Interviewer: The target is a cold shock domain-containing protein from a Poribacteria bacterium: MIEKKISHLLRRTQGQIKWFDENKGYGFIISEEHYHREIFVHKSQIMDDSISLKPCQKVKFDIRQTNKGLSAVNVVPIKEWE

The starting design is a minibinder: SIAEEAAQKFYDKYKDRILNSPDPREALDALFDDFLRFLEENGIEGEELEEAIMLMGGDMNEMVEIRRRAEAAAAQ

A model of the two together, with the target as the first chain:
Amino acid sequence: MIEKKISHLLRRTQGQIKWFDENKGYGFIISEEHYHREIFVHKSQIMDDSISLKPCQKVKFDIRQTNKGLSAVNVVPIKEWE
Amino acid sequence: SIAEEAAQKFYDKYKDRILNSPDPREALDALFDDFLRFLEENGIEGEELEEAIMLMGGDMNEMVEIRRRAEAAAAQ
Repeated sequence: MIEKKISHLLRRTQGQIKWFDENKGYGFIISEEHYHREIFVHKSQIMDDSISLKPCQKVKFDIRQTNKGLSAVNVVPIKEWE
Repeated sequence: SIAEEAAQKFYDKYKDRILNSPDPREALDALFDDFLRFLEENGIEGEELEEAIMLMGGDMNEMVEIRRRAEAAAAQ
């Protein structure tokens, strides 16, 4: 079960923060795998609350499909950042 | 639901600004602020608030994608 969650995370969509407004609690991610689509993300889906989300921060995330569009969920930073 | 009706209302109100502005960021901010204020005024909080935000996020994502496609077509 735990390995299944980890395996899912390792196959997740990758991208980078386009912008994130910490005061309003939302922003957009540029996805590497969706023709560089900009995908909405809310702070409730950011799984590491100790790291400030800055433009160009590389992230992994899942896509939540709604009846109106896509949202990023389970967002984690990629820790190999320089 | 109140959140779904509000999402449609604010989508219609801001759609043209978001799709057509030189920089849609201000219009996206206005939409998000308007939507959050409406939810607060109607007592929506907790998990219901988070679901409503994700619903509006889907609308914002759609508007941004329509704009991206329009910009790509115009560049040809």

How does it sit?

Designer: Its second and third helices lie across the target's strands. Binder Phe32, Ile53, Met60 and Val64 cover an aromatic patch formed by target Tyr26, Phe28, Phe40 and His42, with salt bridges around the rim. All structures here are computed, and each binding change reflects a model's assessment of the interface rather than a measurement.

Interviewer: The first trial pairs R25F with E62D. Arg25 rests on target Trp19 and pairs with target Asp21, while Glu62 grazes target Lys68. Should I expect binding to hold or change?

Designer: Change, much for the worse, in the prediction. No reliable pose emerges. Phenylalanine cannot keep the salt bridge, which may matter, though the mutations aren't separated.

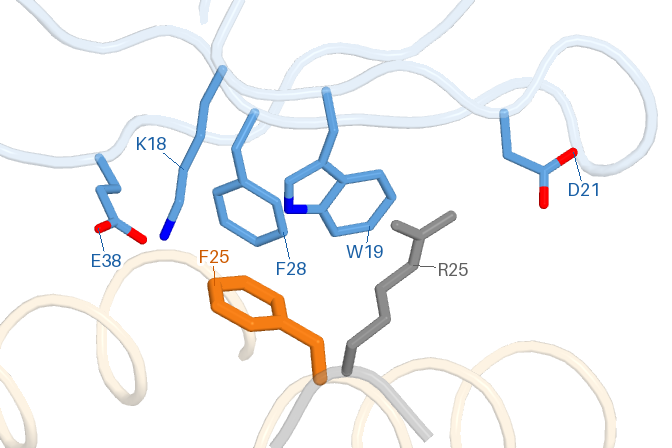
R25F overlaid on the earlier pose near target Trp19 and Asp21, with the old side chain gray, the new orange and target residues blue. Here and below, any dashes link polar atoms that lie close in one sampled model; a bond that most other predictions lack is treated as absent in the text.

Interviewer: Next come I53G and R68L. Ile53 touches target Phe40 and His42, and Arg68 hydrogen-bonds to the target's Tyr35 backbone. Gain, loss, or wash?

Designer: A large predicted loss, with no dependable placement. Glycine removes a hydrophobic contact and may loosen the helix, making it my main suspect.

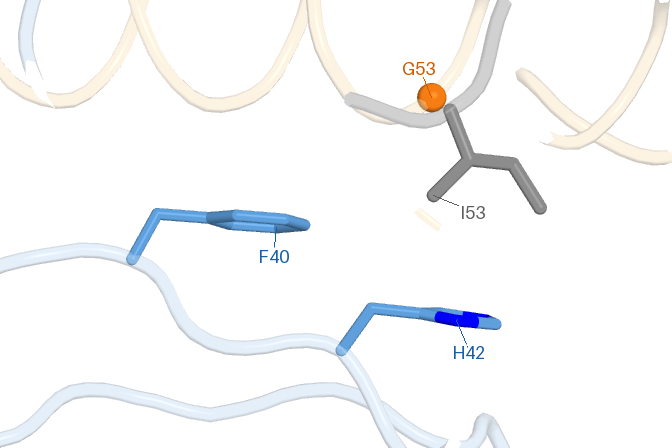
I53G overlaid on the earlier pose, beside target Phe40 and His42.

Interviewer: If those same Glu62 and Arg68 side chains instead undergo E62R and R68H, which way would binding move?

Designer: Probably nowhere in the model, so the start remains the current lead. Arg62 bonds to the target's Lys68 backbone, and His68 meets target Arg37 and Glu38. Binder Glu65 stops packing against that arginine, so the changes may cancel.

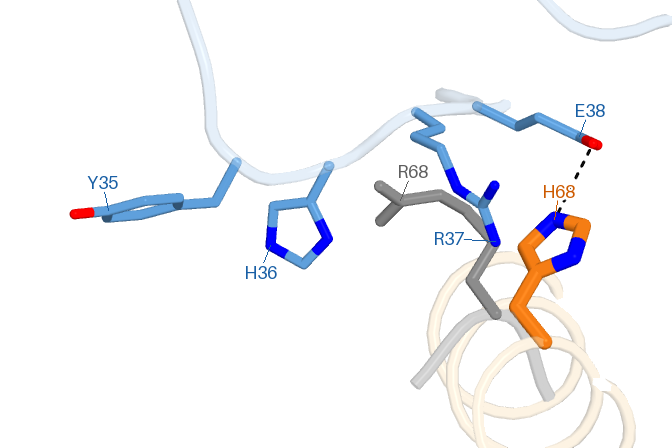
R68H with target Tyr35, Arg37 and Glu38.

Interviewer: Take D59N and N61Q. Asp59 forms a salt bridge with target Lys68. Asn61 touches target Ile39 and Phe40 and bonds to the Leu70 backbone. Would these alter binding?

Designer: Yes, greatly for the better as predicted, making this the current lead. Asn59 still touches the lysine, while Gln61 bonds to the backbones of both target Glu38 and Leu70. Binder Gly58 gains a backbone bond to target Ser71, and binder Tyr11 and Glu62 settle against target Lys68. Glutamine's reach may improve the seating, but neither mutation is tested alone.

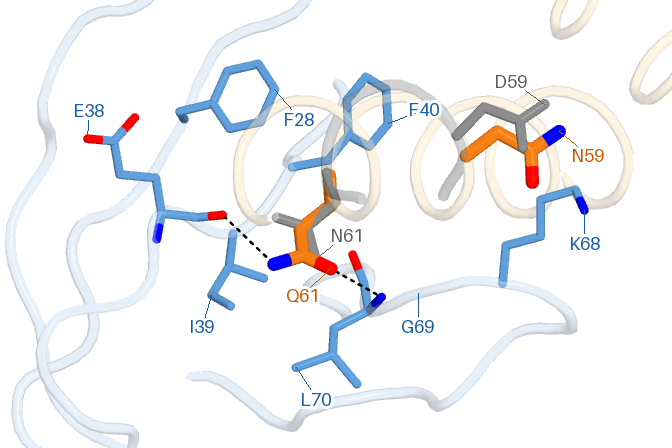
N61Q and D59N with target Glu38, Ile39, Lys68 and Leu70.

Interviewer: Now D29N with Q61N, shortening that glutamine again. Asp29 touches target Lys24 and bonds to Tyr26, close to the target's like-charged Asp21. Quick check: gain, loss, or wash?

Designer: A heavy computed loss. Asn29 keeps its bonds, and Asn61 bonds to the target's Ile39 and Leu70 backbones, but binder Met54 and Gly58 lose their bonds to target Ser71. That suggests length matters at binder position 61.

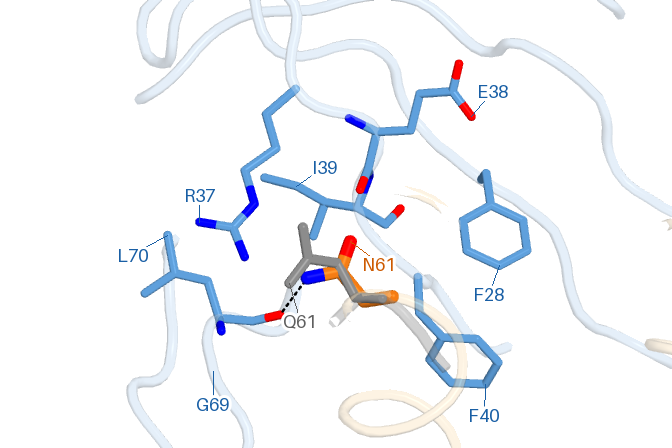
Q61N with target Glu38, Ile39 and Leu70.

Interviewer: Suppose Q61N comes with D33R instead, where Asp33 pairs with target Lys24. Which direction?

Designer: Sharply downward, the model says, with no trustworthy pose. Arginine would put a positive charge beside the lysine, probably compounding any cost of losing Gln61.

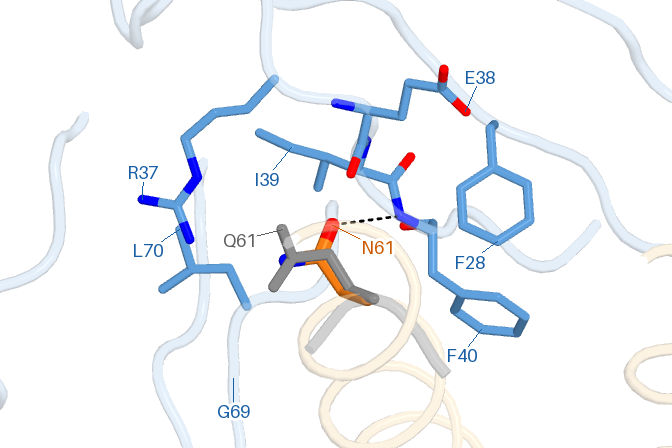
Q61N among target Glu38, Ile39, Phe40 and Leu70.

Interviewer: Would L28Y and E47N leave binding intact? Leu28 just brushes target Tyr26, and Glu47 has no regular partner.

Designer: No, predicted binding falls steeply and the placement becomes uncertain. Those sparse contacts don't explain it, though tyrosine might crowd the aromatic patch.

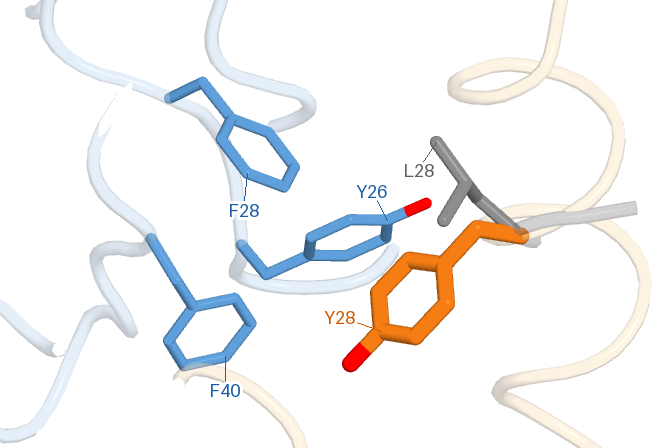
L28Y overlaid on the earlier pose near target Tyr26, Phe28 and Phe40.

Interviewer: How about Q61K and E62W? Gln61 holds the target's Glu38 and Leu70 backbones, and Glu62 lies against target Lys68. Gain, loss, or wash?

Designer: A large modelled loss, without a credible pose. Lysine cannot both donate and accept hydrogen bonds as an amide does, though tryptophan's bulk could also contribute.

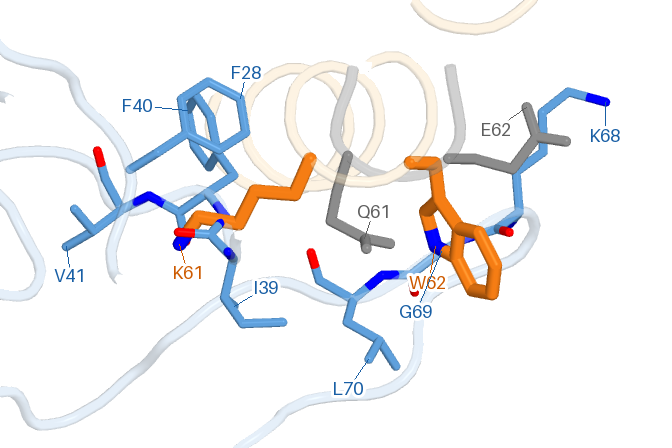
Q61K and E62W overlaid on the earlier pose near target Ile39, Lys68 and Leu70.

Interviewer: Imagine the current lead acquires I18V and E62F. Ile18 has no lasting target contact, and Glu62 touches target Lys68. Where does binding go?

Designer: Upward in the prediction, and both carry forward. Val18 stays off the interface, while Phe62 lies against the lysine, whose long carbon chain plausibly suits a ring. Binder Leu55 picks up target Thr66, although Gln61 loses its bond to target Glu38. I can't apportion the credit.

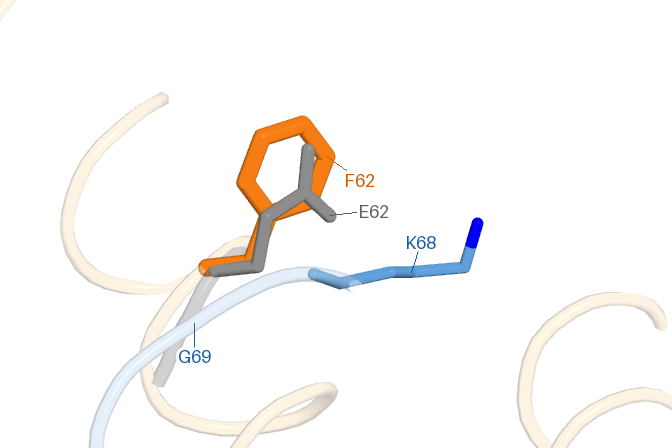
E62F beside target Lys68 and Gly69.

Interviewer: Consider R25Y, L28G and N59Q. Arg25 engages target Trp19 and Asp21, Leu28 skims target Tyr26 and Phe28, and Asn59 touches target Lys68. Should I expect a change?

Designer: Yes, a predicted change far for the worse, with no settled pose. Losing the salt bridge and putting glycine in a helix are both plausible causes.

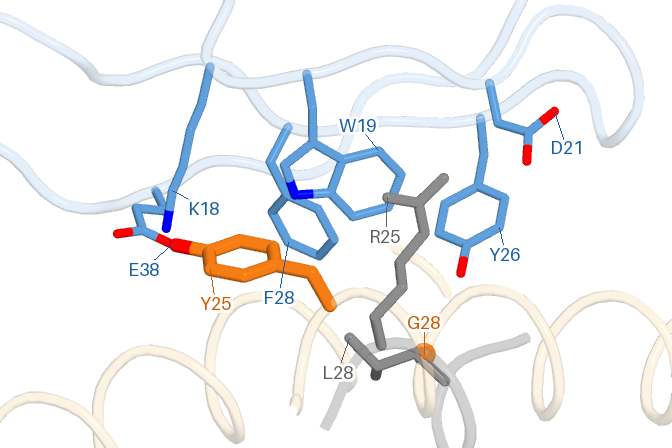
R25Y and L28G overlaid on the earlier pose near target Trp19, Asp21, Tyr26 and Phe28.

Interviewer: Then D29N with F32A. Asp29 bonds to target Tyr26, and Phe32 nestles against target Tyr26, Phe40 and His42. Gain, loss, or wash?

Designer: A severe computed loss, and the binder finds no convincing position. Alanine probably leaves a hole over the aromatic patch, although D29N also appeared in an earlier loss.

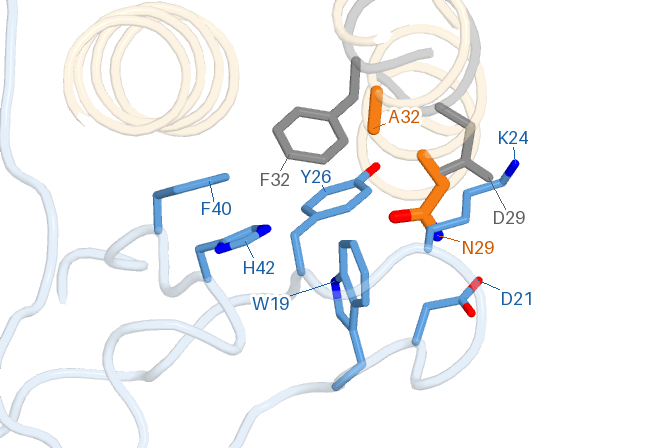
F32A and D29N overlaid on the earlier pose near target Lys24, Tyr26, Phe40 and His42.

Interviewer: Where would Q8E, P24L and M54I move binding? Gln8 grazes target Lys68, Pro24 has no stable contact, and Met54 touches target Gln45 and makes a backbone bond to Ser71.

Designer: Upward, by the model, so all three join the current lead. Ile54 keeps the bond and meets target Arg64 and Val73, while Glu8 and Leu24 make no consistent contact. Binder Glu50 now bonds to target Gln45, and binder Arg68 trades target Tyr35 for a salt bridge with Glu38. Isoleucine's branched shape may fit better, though it isn't isolated.

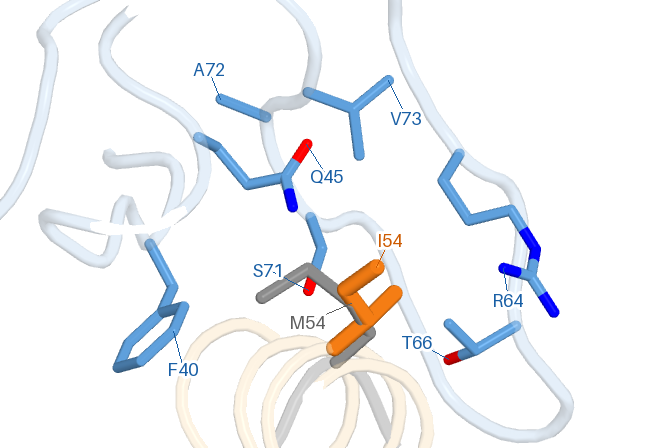
M54I with target Gln45, Arg64, Ser71 and Val73.

Interviewer: Does binding hold or change with R25L and L28V? Arg25 still has target Trp19 and Asp21, and Leu28 now rests on target Phe28.

Designer: It is predicted to weaken. Leu25 keeps the tryptophan contact without the salt bridge, and Val28 only brushes target Tyr26. Backbone bonds from binder Asp29 and Gly58 also go. Both charge and reach seem useful here.

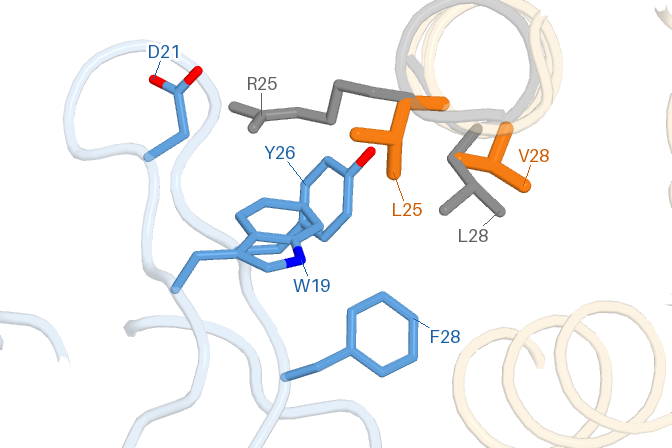
R25L and L28V with target Trp19, Asp21, Tyr26 and Phe28.

Interviewer: L28M replaces that same leucine, alongside E65Q, where Glu65 pairs with target Arg37. Gain, loss, or wash?

Designer: A predicted wash, so neither is kept. Met28 reaches target Trp19 as well as Phe28, and Gln65 hydrogen-bonds to the arginine. Both apparently fill the old roles adequately.

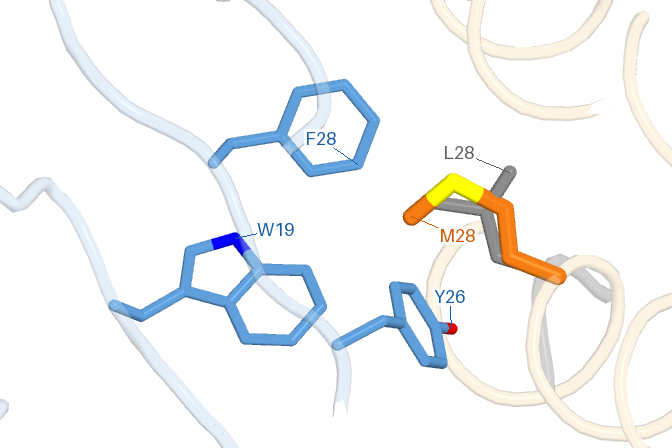
L28M with target Trp19, Tyr26 and Phe28.

Interviewer: Picture F32D, E51R and L55H. Phe32 covers the aromatic patch, Glu51 pairs with target Arg64, and Leu55 touches target Thr66. Which direction?

Designer: Steeply downward in the model, with no reliable pose. Aspartate would bury a charge among rings, and Arg51 would face another arginine. Either could be responsible.

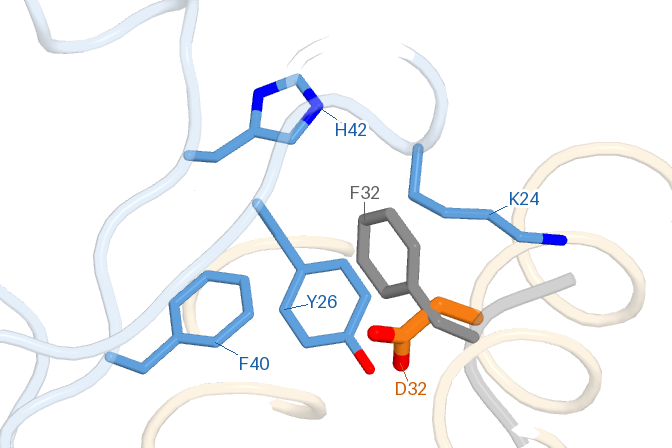
F32D overlaid on the earlier pose near target Tyr26, Phe40 and His42.

Interviewer: What should I expect from F32V, I54N and R68N? Phe32 spans three target rings, Ile54 touches target Arg64 and Val73, and Arg68 pairs with target Glu38.

Designer: Weaker predicted binding. Val32 reaches only target Tyr26, Asn54 loses target Val73, and Asn68 keeps a hydrogen bond to the glutamate. Reduced hydrophobic coverage is the likely cost.

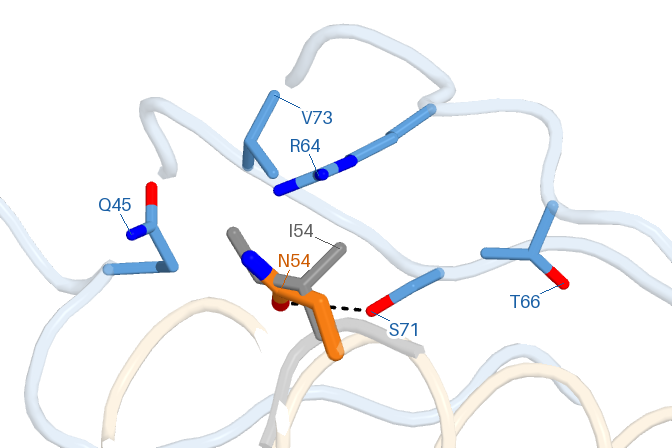
I54N with target Arg64, Ser71 and Val73.

Interviewer: Take V64L and R68M. Val64 touches target Phe28 and Glu38, and Arg68 pairs with that glutamate near the target's positive Lys18. Gain, loss, or wash?

Designer: A computed wash, leaving the current lead in place. Leu64 keeps both contacts, and Met68 lies against the glutamate. Losing the salt bridge may be offset by relieving repulsion.

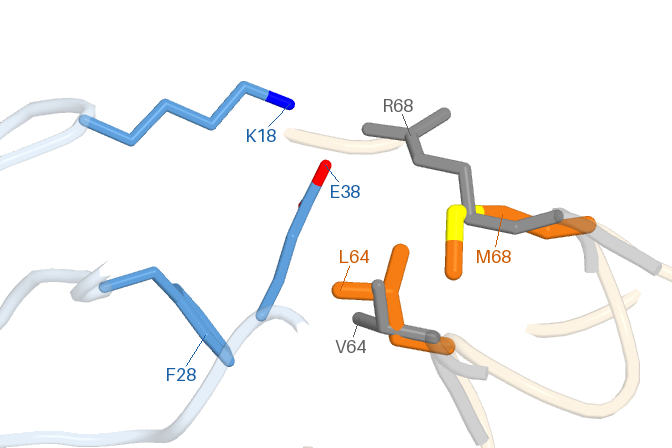
V64L and R68M with target Lys18, Phe28 and Glu38.

Interviewer: With E50R and E51N, where would binding head? Glu50 bonds to target Gln45, and Glu51 pairs with target Arg64.

Designer: It is expected to stay flat, and neither is adopted. Arg50 touches target Ser44, Asn51 has no steady partner, and binder Glu8 pairs with target Lys68. These rim contacts look exchangeable.

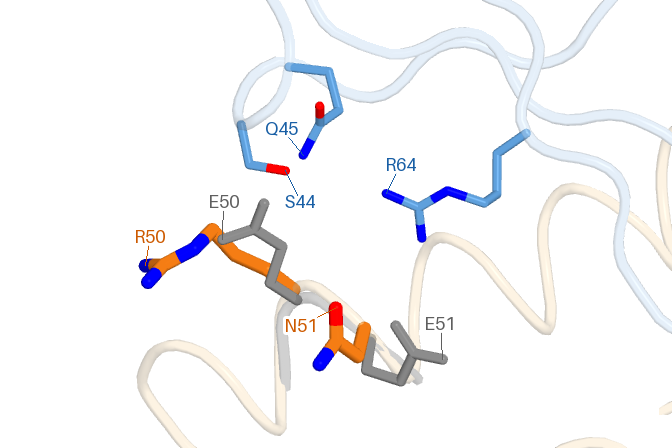
E50R and E51N with target Ser44, Gln45 and Arg64.

Interviewer: Would G57P and F62A preserve binding or change it? Gly57 skims target Phe40, Leu70 and Ser71, and Phe62 leans on target Lys68.

Designer: Predicted binding gets far worse, with no dependable pose. Proline probably distorts the helix where it approaches the target closely, and alanine gives up the ring.

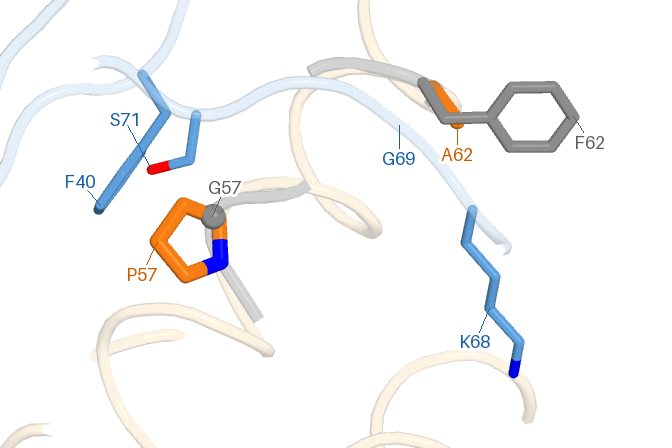
G57P and F62A overlaid on the earlier pose near target Phe40, Lys68 and Ser71.

Interviewer: Which design comes out best overall?

Designer: The one carrying Q8E, I18V, P24L, M54I, D59N, N61Q and E62F. It has a confidently modelled interface and is predicted to bind far better than the start. Its sequence is: SIAEEAAEKFYDKYKDRVLNSPDLREALDALFDDFLRFLEENGIEGEELEEAIILMGGNMQFMVEIRRRAEAAAAQ

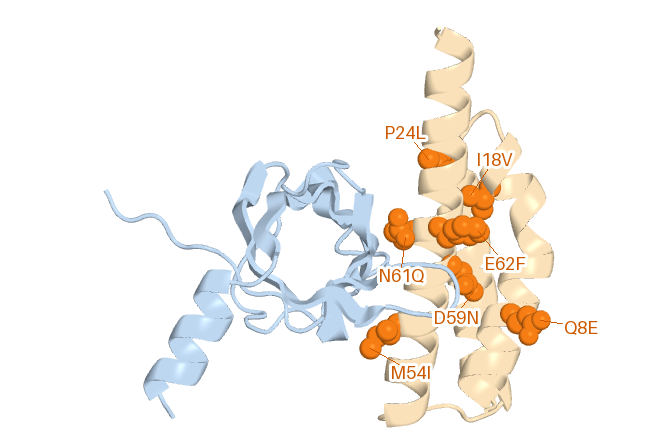
The whole final complex, with the target pale blue, the binder pale orange and side chains that differ from the start as orange spheres.

Interviewer: What does this target want from a binder?

Designer: With the caution that every trial combines mutations, the predictions favor hydrophobic cover for its aromatic patch, from binder Phe32, Ile53, Met60 and Val64, with leucine or methionine at 28. They favor Gln61 reaching the target's Leu70 backbone, Ile54 beside target Val73, and Phe62 against target Lys68. On the rim, they favor keeping binder Arg25 opposite target Asp21, and binder Asp29 and Asp33 by target Tyr26 and Lys24. Binder positions 50, 51, 65 and 68 appear more forgiving. The predictions argue against shrinking Phe32, shortening Gln61, reversing the charge at 33, or introducing glycine or proline into the contact helices.